Redesigning a nanobody against an ATP-binding cassette domain

The target is an ATP-binding cassette domain-containing protein, possibly just one domain of it, and the binder is a nanobody of 112 residues. The structures and binding effects described here may be plausible, but all are computed and none is measured.

Target sequence: MSQSDETATEVDRETTDTSDRSTVGQSILEVDAIDAYYGESHILRDLSLHVEEGEICALLGRNGAGKTTTLRSIASTAEPEVRAGQIRFYGHEITHMATEDVAVRGISLVPEERRIFPDLTVEENIHVAEVVRNRSNVLGRNISFDREQMPDEDLYEVFPRLEERLSQKGGTLSGGEQQMLAIARALKQNPDLLMLDEPYEGLAPQIIQSVEAAIERIREDGTTVLLVEQNAVAAMNVADRCYVVDQGSVVFEGTAEELRNDEETRQRYLGV

Starting nanobody: EVQLVESGGGLVQAGGSLRLSCVASGIIISLHEIAWYRQPPGNERDWVATIVGDEEYYADSVKGRFTVSRDNAKNTLYLQMNSLEPEDTATYYCWDELQDIWGQGTLVTVSS

The predicted pose of the binder on its target:
């Protein structure tokens, strides 16, 4: 009488490349002990973090603590320069990869300064993001866009106020609507990792709640999010996990709930 | 070593023309989104024009007067400015969105 215990004959599994393991319940992004510099200024000091696929991860800290520098290191911009450590995305090293090649692999960065075209309509601003994708295929760099662009209908489910305003010029939108448009342009590329640099900056509390809801919807749709914020309270409302950075180094790692319950860490490093 | 260097600015009378250049090094210009901005004296930087792929986009204030173009062999972005007005007086910058870097700028002065 047998046994359904086919146990786990792991012996007969084809040996798999362990670098491919990182999809569900695993790290999509690994930053390992990086040192990053702006010129001679040493900004990130032995900084490590990871982001798990399908989570919202927050990187918190005061201005000047290294939040934006961390995002730019991951995006592989010319500055900051990463002089030690490694960055891996889906198990592949990206540390010194050209910026455009990191972007094609599915990492998008939405910077703090909202980068929209003010004299173009909402619809036209989104179309520019579509053109960017097609450009890479035309130039013959052997860069492959394997992913389908996000259909406009899916963008409008996340941002219904943008759908209501498709013919409105971007420059006439409110600051919160401009932030949503900037995020929508990045989402048009259908990134696997969406990085947001202080998405709540300068927004009224009611508008912050709307941006929070959009970010949660993005995660529910399967996009991994790394956000950096000085506004720790708003960030903890949406984040699954948090890091706190102070003077270029990680001083806390835990769940958002653990950070909410760690009054000493919050008071010392975040002033809340 | 990524740099953007603007040139071609100068003094021109109203109704005149100038051609600005932005020479890129350390990147392949056709793989990046590079835009022209300008900063009038005492004011914020304003978007002017961009070329993405084969598509050109312009601010309302310059449509029909300015033309953006790219020469991939020279790794250079151009801004042809025609029918210049005193309000076009500014320092003109190119900006690479992916790198988030600016050039040093080139001053355009349009005299009446």
């Amino acid at each position: 009488m047998s046994q359904s215990d086919e146990t786990a004959t792991e012996v007969d599994r084809e040996t798999t490349d362990t670098s491919d393991r990182s999809t569900v319940g695993q790290s999509i992004l690994e930053v390992d002990a990086i040192d990053a510099y702006y010129g001679e200024s040493h900004i990130l000091r032995d900084l490590s973090l990871h982001v798990e696929e399908g989570e919202i991860c927050a990187l918190l800290g005061r201005n000047g603590a290294g939040k934006t520098t961390t995002l730019r290191s991951i995006a592989s911009t010319a500055e900051p320069e990463v002089r030690a450590g490694q960055i891996r995305f889906y198990g592949h090293e990206i540390t010194h990869m050209a910026t455009e090649d990191v972007a094609v692999r599915g990492i998008s960065l939405v910077p703090e300064e909202r980068r929209i075209f003010p004299d173009l309509t909402v619809e036209e601003n989104i179309h520019v993001a579509e053109v960017v994708r097609n450009r890479s295929n035309v130039l013959g760099r052997n860069i492959s866009f394997d992913r389908e662009q996000m259909p406009d209908e899916d963008l409008y489910e996340v941002f219904p106020r943008l759908e209501e305003r498709l013919s409105q010029k971007g420059g006439t939108l409110s600051g919160g609507e401009q932030q949503m448009l900037a995020i929508a342009r990045a989402l048009k590329q259908n990134p696997d990792l969406l990085m947001l640099d202080e998405p709540y900056e300068g927004l009224a509390p009611q508008i912050i709640q709307s941006v929070e809801a959009a970010i949660e919807r993005i995660r529910e749709d399967g996009t991994t999010v790394l956000l950096v914020e000085q506004n720790a309270v708003a960030a903890m409302n949406v984040a699954d996990r948090c890091y706190v950075v102070d003077q270029g180094s990680v001083v806390f790692e835990g769940t958002a709930e653990e950070l909410r319950n760690d009054e000493e860490t919050r008071q010392r490093y975040l002033g809340v | 070593e990524v740099q953007l260097v603007e040139s071609g600015g100068g003094l021109v009378q109203a109704g005149g023309s100038l051609r600005l250049s932005c020479v890129a090094s350390g990147i392949i210009i056709s793989l990046h989104e590079i835009a022209w901005y300008r900063q009038p004296p005492g004011n914020e930087r304003d978007w002017v024009a961009t070329i993405v792929g084969d598509e050109e986009y312009y601010a309302d204030s310059v449509k029909g007067r300015f033309t953006v173009s790219r020469d991939n062999a020279k790794n250079t972005l151009y801004l042809q400015m025609n029918s210049l007005e005193p309000e076009d007086t500014a320092t003109y910058y190119c900006w690479d969105e992916l790198q988030d870097i600016w050039g040093q700028g080139t001053l355009v002065t349009v005299s009446s």

Residues are numbered sequentially along each chain, not by an antibody scheme. In the starting design, the nanobody's CDR1 residues Leu31 and His32 lie against the target's helical Glu100. Its framework Trp47 and CDR2 residues Thr50 and Tyr57 cover a nonpolar patch of target loops formed by Phe117, Pro118, Leu120 and Val128. Nearby, framework Asp60 pairs with target Lys169. From CDR3, Trp95 rests on target Arg115, Gln99 hydrogen-bonds to target Ala78 and Thr99, and Asp100 forms salt bridges with target Arg72 and Arg115. Each variant is built on and compared with the best design so far, called the working design.

According to the structural model, G53L+E55R+Y57H in CDR2 greatly decreases binding to the target. Gly53 only grazes target Arg135 and Glu55 has no steady partner, whereas Leu53 packs against target Glu130 and Arg55 forms a salt bridge with it. His57 keeps the tyrosine's contact with target Leu120 but loses Val128. That loss may outweigh the gains, though this variant cannot separate the substitutions.

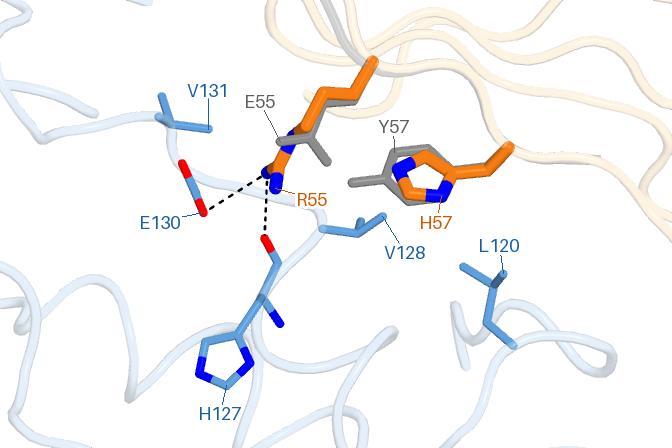
Y57H and E55R near target Leu120, Val128 and Glu130, with old side chains in gray, new ones in orange and target residues in blue. The close-ups each come from a single predicted structure, whose polar contacts are dashed; the text follows the consensus of the predictions, so the two can differ.

As a result of I28F in CDR1, predicted affinity decreases. Ile28 brushes target Arg141, and the larger, aromatic Phe28 finds no steady contact. So small a change in contacts does little to explain the drop.

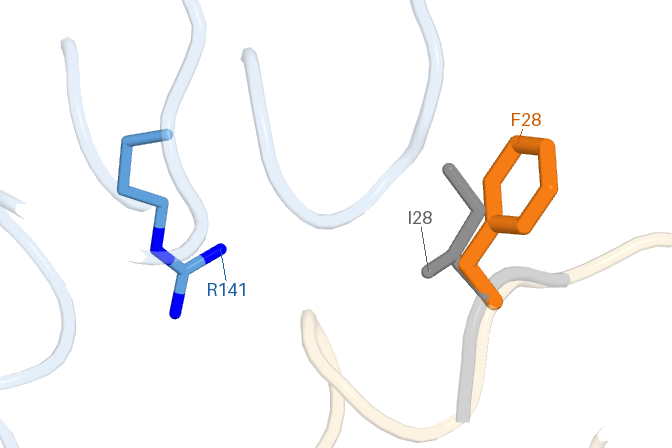
I28F beside target Arg141.

Judged against the working design, the L31Q+E33D+L98Y variant's modelled hold on the target is far looser. Originally Leu31 packs against target Glu100, Leu139 and Arg141, Glu33 skims Val132, and CDR3's Leu98 leans on Glu100. The variant cannot be placed reliably, so its new contacts are unknown. Replacing both leucines with more polar residues may spoil their packing.

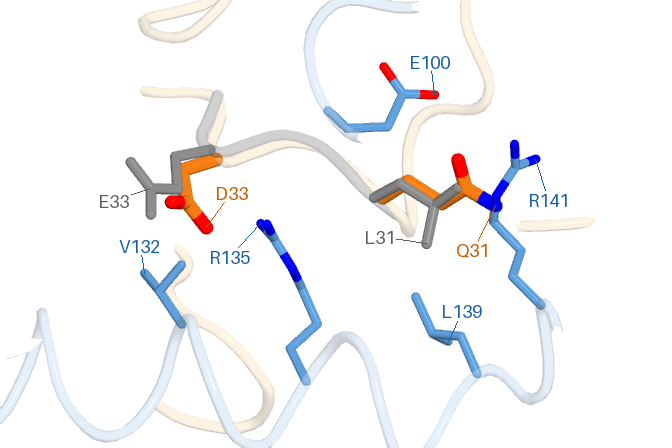
L31Q and E33D, overlaid on the earlier pose, near target Glu100, Val132 and Leu139.

The predicted interface after A59N in CDR2 is much less stable. Ala59 scarcely reaches target Asp119, while Asn59 hydrogen-bonds to it. The contacts do not account for this result, a reminder that an added hydrogen bond need not improve a design.

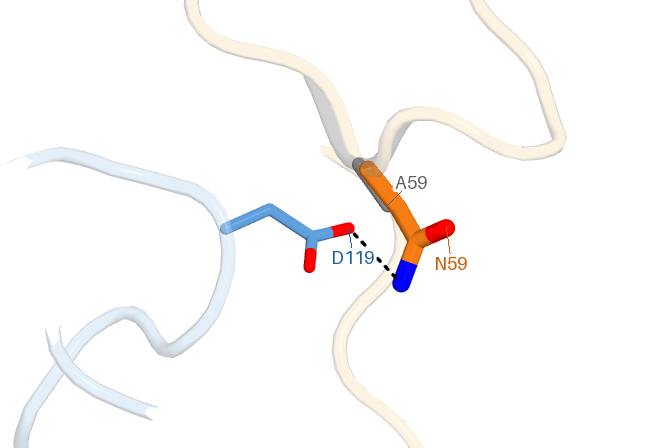
A59N beside target Asp119.

In the model, I28P+S30N+T50Q sharply reduces binding. In CDR1, Ile28 lies at the edge of target Arg141 and Ser30 lightly touches Arg135 and Leu139, while CDR2's Thr50 packs on Phe117. No dependable pose emerges for the variant. Proline could constrain the loop, or glutamine could suit the aromatic surface poorly, but neither is tested alone.

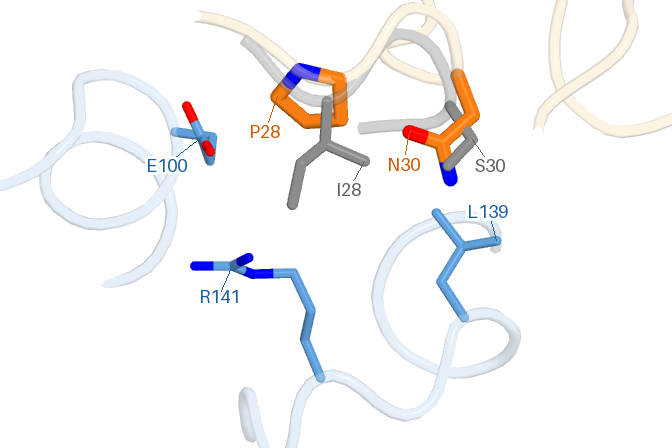
S30N and I28P, overlaid on the earlier pose, near target Glu100, Leu139 and Arg141.

With T50F, predicted affinity holds roughly steady. Phe50 retains the threonine's contact with target Phe117 and extends to Val128, and the binder's Glu33 gains a salt bridge with target Arg135. This nonpolar patch seems to have room for a ring without rewarding it, so the working design keeps Thr50.

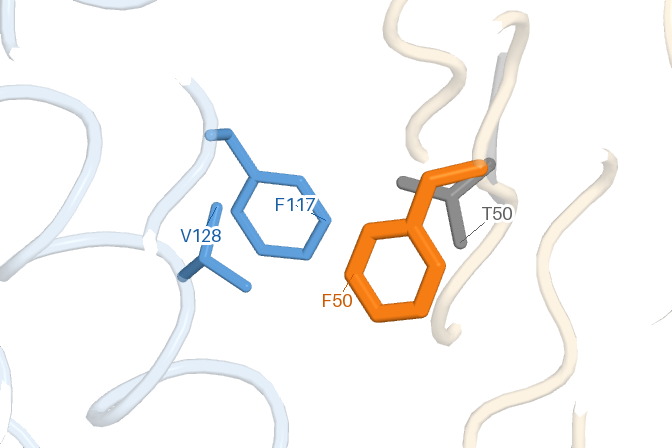
T50F beside target Phe117 and Val128.

Compared with the working design, Y57H on its own gives a far looser predicted hold. Tyr57 spans target Leu120 and Val128, whereas the histidine variant has no trustworthy placement. Both variants carrying His57 fare badly, suggesting that its smaller, more polar ring is a poor cover for these aliphatic side chains.

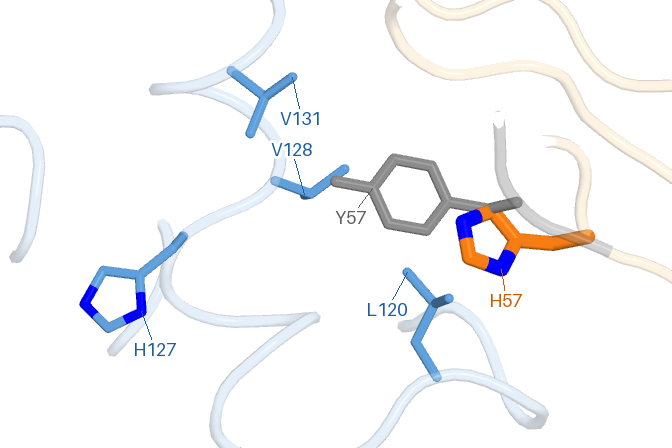
Y57H near target Leu120, His127, Val128 and Val131.

After S30Y+H32L+A59R, the modelled interface is much less stable. Tyr30 gives up the serine's faint contacts with target Arg135 and Leu139. Leu32 loses the histidine's packing and hydrogen bond with target Glu100, making a backbone hydrogen bond to Arg135 instead. Arg59 packs on target Asp119, which alanine only grazes, and the binder's Gln99 trades packing on target Thr77 and Ala78 for Thr99. Leucine's side chain cannot hydrogen-bond to a carboxylate, which is one possible cause among several.

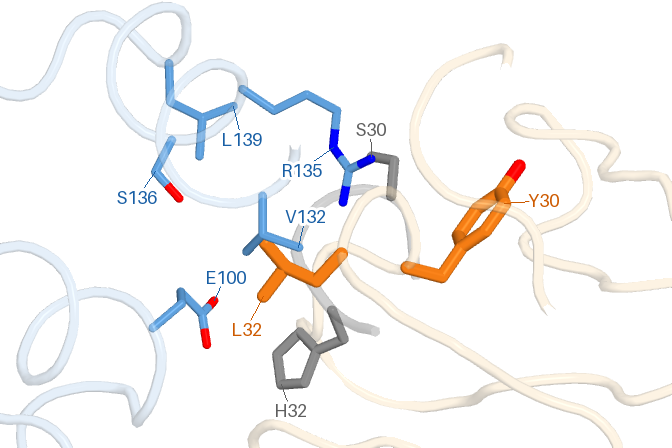
H32L and S30Y near target Glu100, Arg135 and Leu139.

The structural model has G53W decreasing binding. Where Gly53 hardly meets target Arg135, Trp53 packs against Val131, Val132 and Arg135. The added contacts do not explain a loss. Since the Leu53 variant also fares poorly, CDR2 may depend on glycine's backbone flexibility here.

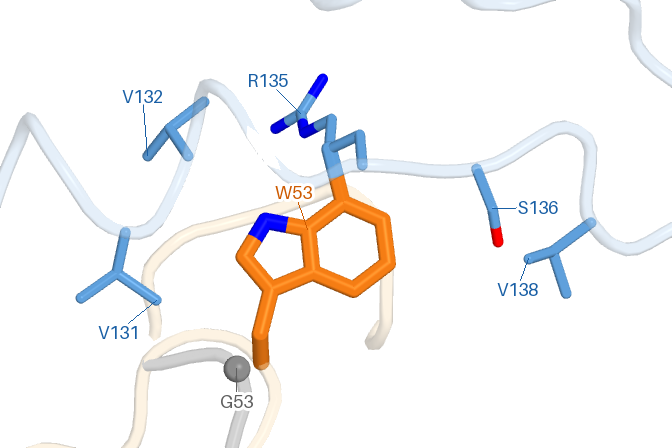
G53W near target Val131, Val132 and Arg135.

As a result of V52D in CDR2, predicted affinity falls steeply. Val52 makes only glancing contact with target Val128 and Val132, and the aspartate variant has no reliable pose. A charge beside these greasy residues would probably give up water without finding a partner.

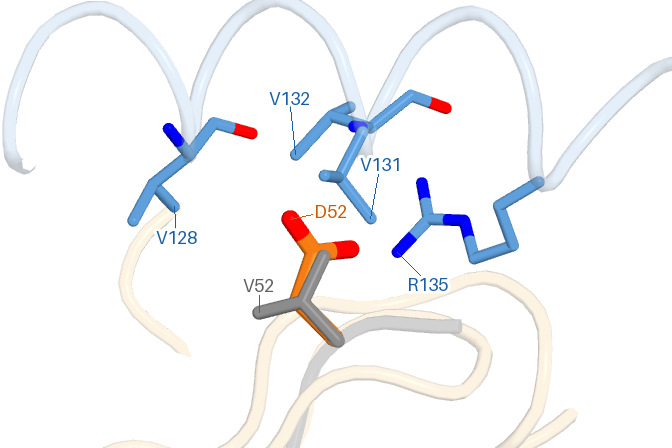
V52D, overlaid on the earlier pose, near target Val128 and Val132.

Set against the working design, the D100N variant's computed hold is looser. The binder's Asp100 forms salt bridges with target Arg72 and Arg115, but Asn100 merely brushes Arg72 and Glu113. The side chains are similar in size, so the missing negative charge is the likely reason.

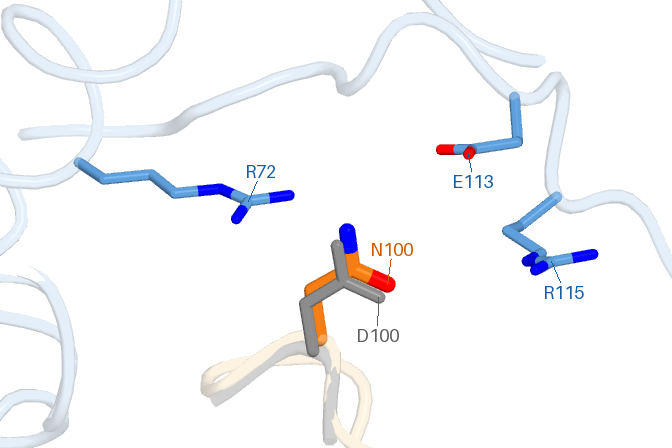
D100N near target Arg72, Glu113 and Arg115.

The interface after H32E+A59N+L98N is predicted to be far less stable. The replaced His32 and Leu98 both contact target Glu100, and Ala59 sits just at Asp119. The variant's position is too uncertain to assign contacts. Glu32 could repel the target's glutamate, but A59N is already damaging alone, so the blame cannot be divided.

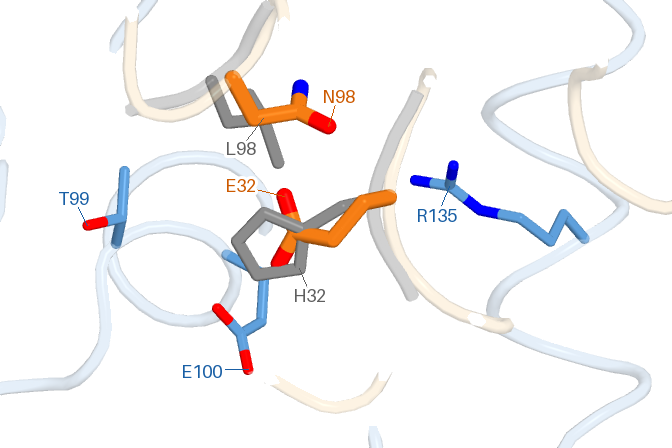
L98N and H32E, overlaid on the earlier pose, near target Thr99, Glu100 and Arg135.

According to the model, L31K greatly decreases binding. Leu31 nestles among target Glu100, Leu139 and Arg141, while the lysine variant settles into no convincing pose. Although lysine might pair with the glutamate, this result and the earlier Gln31 variant suggest that the site prefers a hydrophobic side chain.

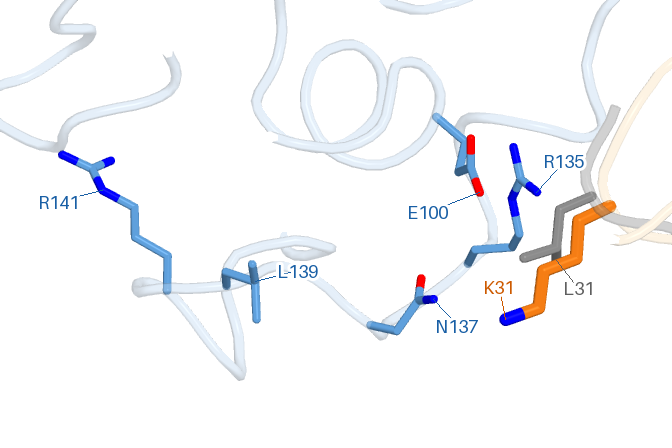
L31K near target Glu100, Leu139 and Arg141.

With E33L in CDR1, predicted affinity increases. Glu33 only skims target Val132, whereas Leu33 packs against both Val132 and Phe117. Swapping a charge for a hydrophobic group probably suits this nonpolar surface, enough to offset Thr50 losing contact with target Phe117 and the binder's Asp100 losing its salt bridge to target Arg72. E33L is carried forward into the working design.

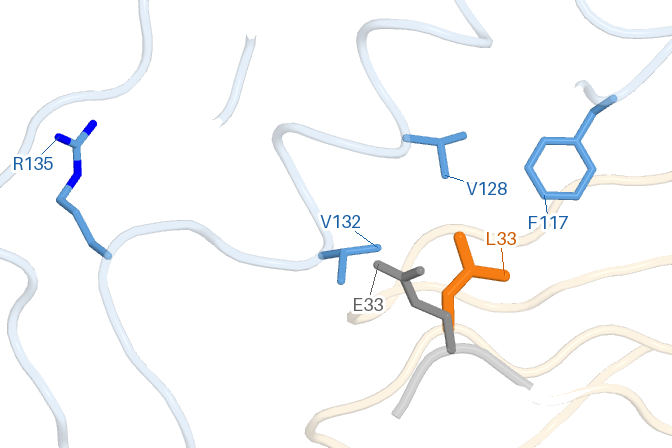
E33L near target Phe117, Val128, Val132 and Arg135.

Judged against this updated working design, the A59T+L98V+D100E variant's modelled hold is firmer. Thr59 packs on and hydrogen-bonds to target Asp119, which alanine hardly reaches. Leu98's contacts with target Glu100 and Ala103 give way to Val98's with Thr99 and Val131. The binder's Glu100 keeps the aspartate's charge on a longer arm, pairing with target Arg72 instead of Arg115 and packing on Pro111.

The pose also shifts. Binder Leu31 and Leu33 gain backbone-to-backbone hydrogen bonds with target Val132 and Glu130, respectively, and Leu31 now packs on Arg135. Meanwhile, binder Glu55 loses a hydrogen bond to target His127, and Gln99 leaves Thr77. The reseated CDR1 may underlie the gain, but no single substitution can take the credit, and all three are kept.

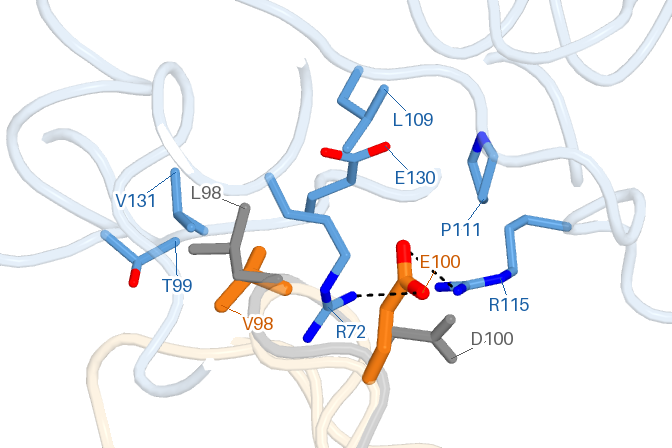
L98V and D100E near target Arg72, Thr99, Pro111, Arg115 and Val131.

The best design overall is therefore E33L+A59T+L98V+D100E. It is predicted to bind far better than the starting nanobody, with a confidently modelled interface.

Final nanobody: EVQLVESGGGLVQAGGSLRLSCVASGIIISLHLIAWYRQPPGNERDWVATIVGDEEYYTDSVKGRFTVSRDNAKNTLYLQMNSLEPEDTATYYCWDEVQEIWGQGTLVTVSS

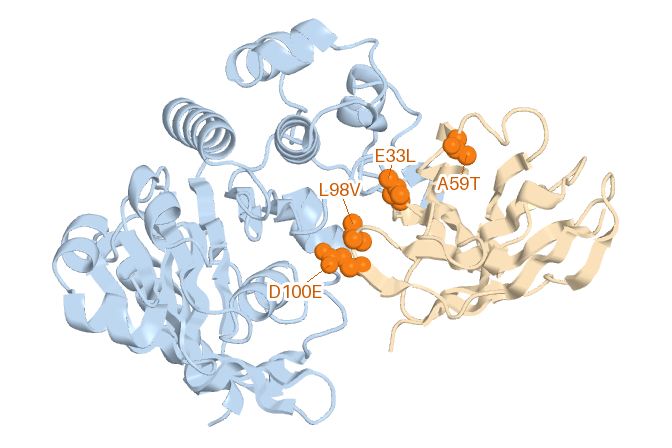
The final complex, with the target in pale blue, the binder in pale orange and side chains that differ from the start as orange spheres.

For this target, the predictions favor nonpolar cover over the loops bearing Phe117, Leu120, Val128 and Val132. The binder supplies it through Leu31, Leu33, Trp47 and Tyr57, with threonine or phenylalanine tolerated at 50. Around that core, they favor a hydrogen-bonding His32 against target Glu100 and an acidic residue at binder position 100 near target Arg72 and Arg115. Thr59 and Val98 are supported only in combination with the binder's Glu100. Its Asp60, Trp95 and Gln99 contribute contacts in both the starting and final designs, and Glu97 pairs with target Arg185 in the final one, though none of these is varied.

The predictions argue against charge at binder positions 31, 33 and 52, phenylalanine at 28, bulk at 53, histidine at 57, asparagine at 59 and a neutral amide at 100. They favor matching each side chain to the local surface over simply adding contacts.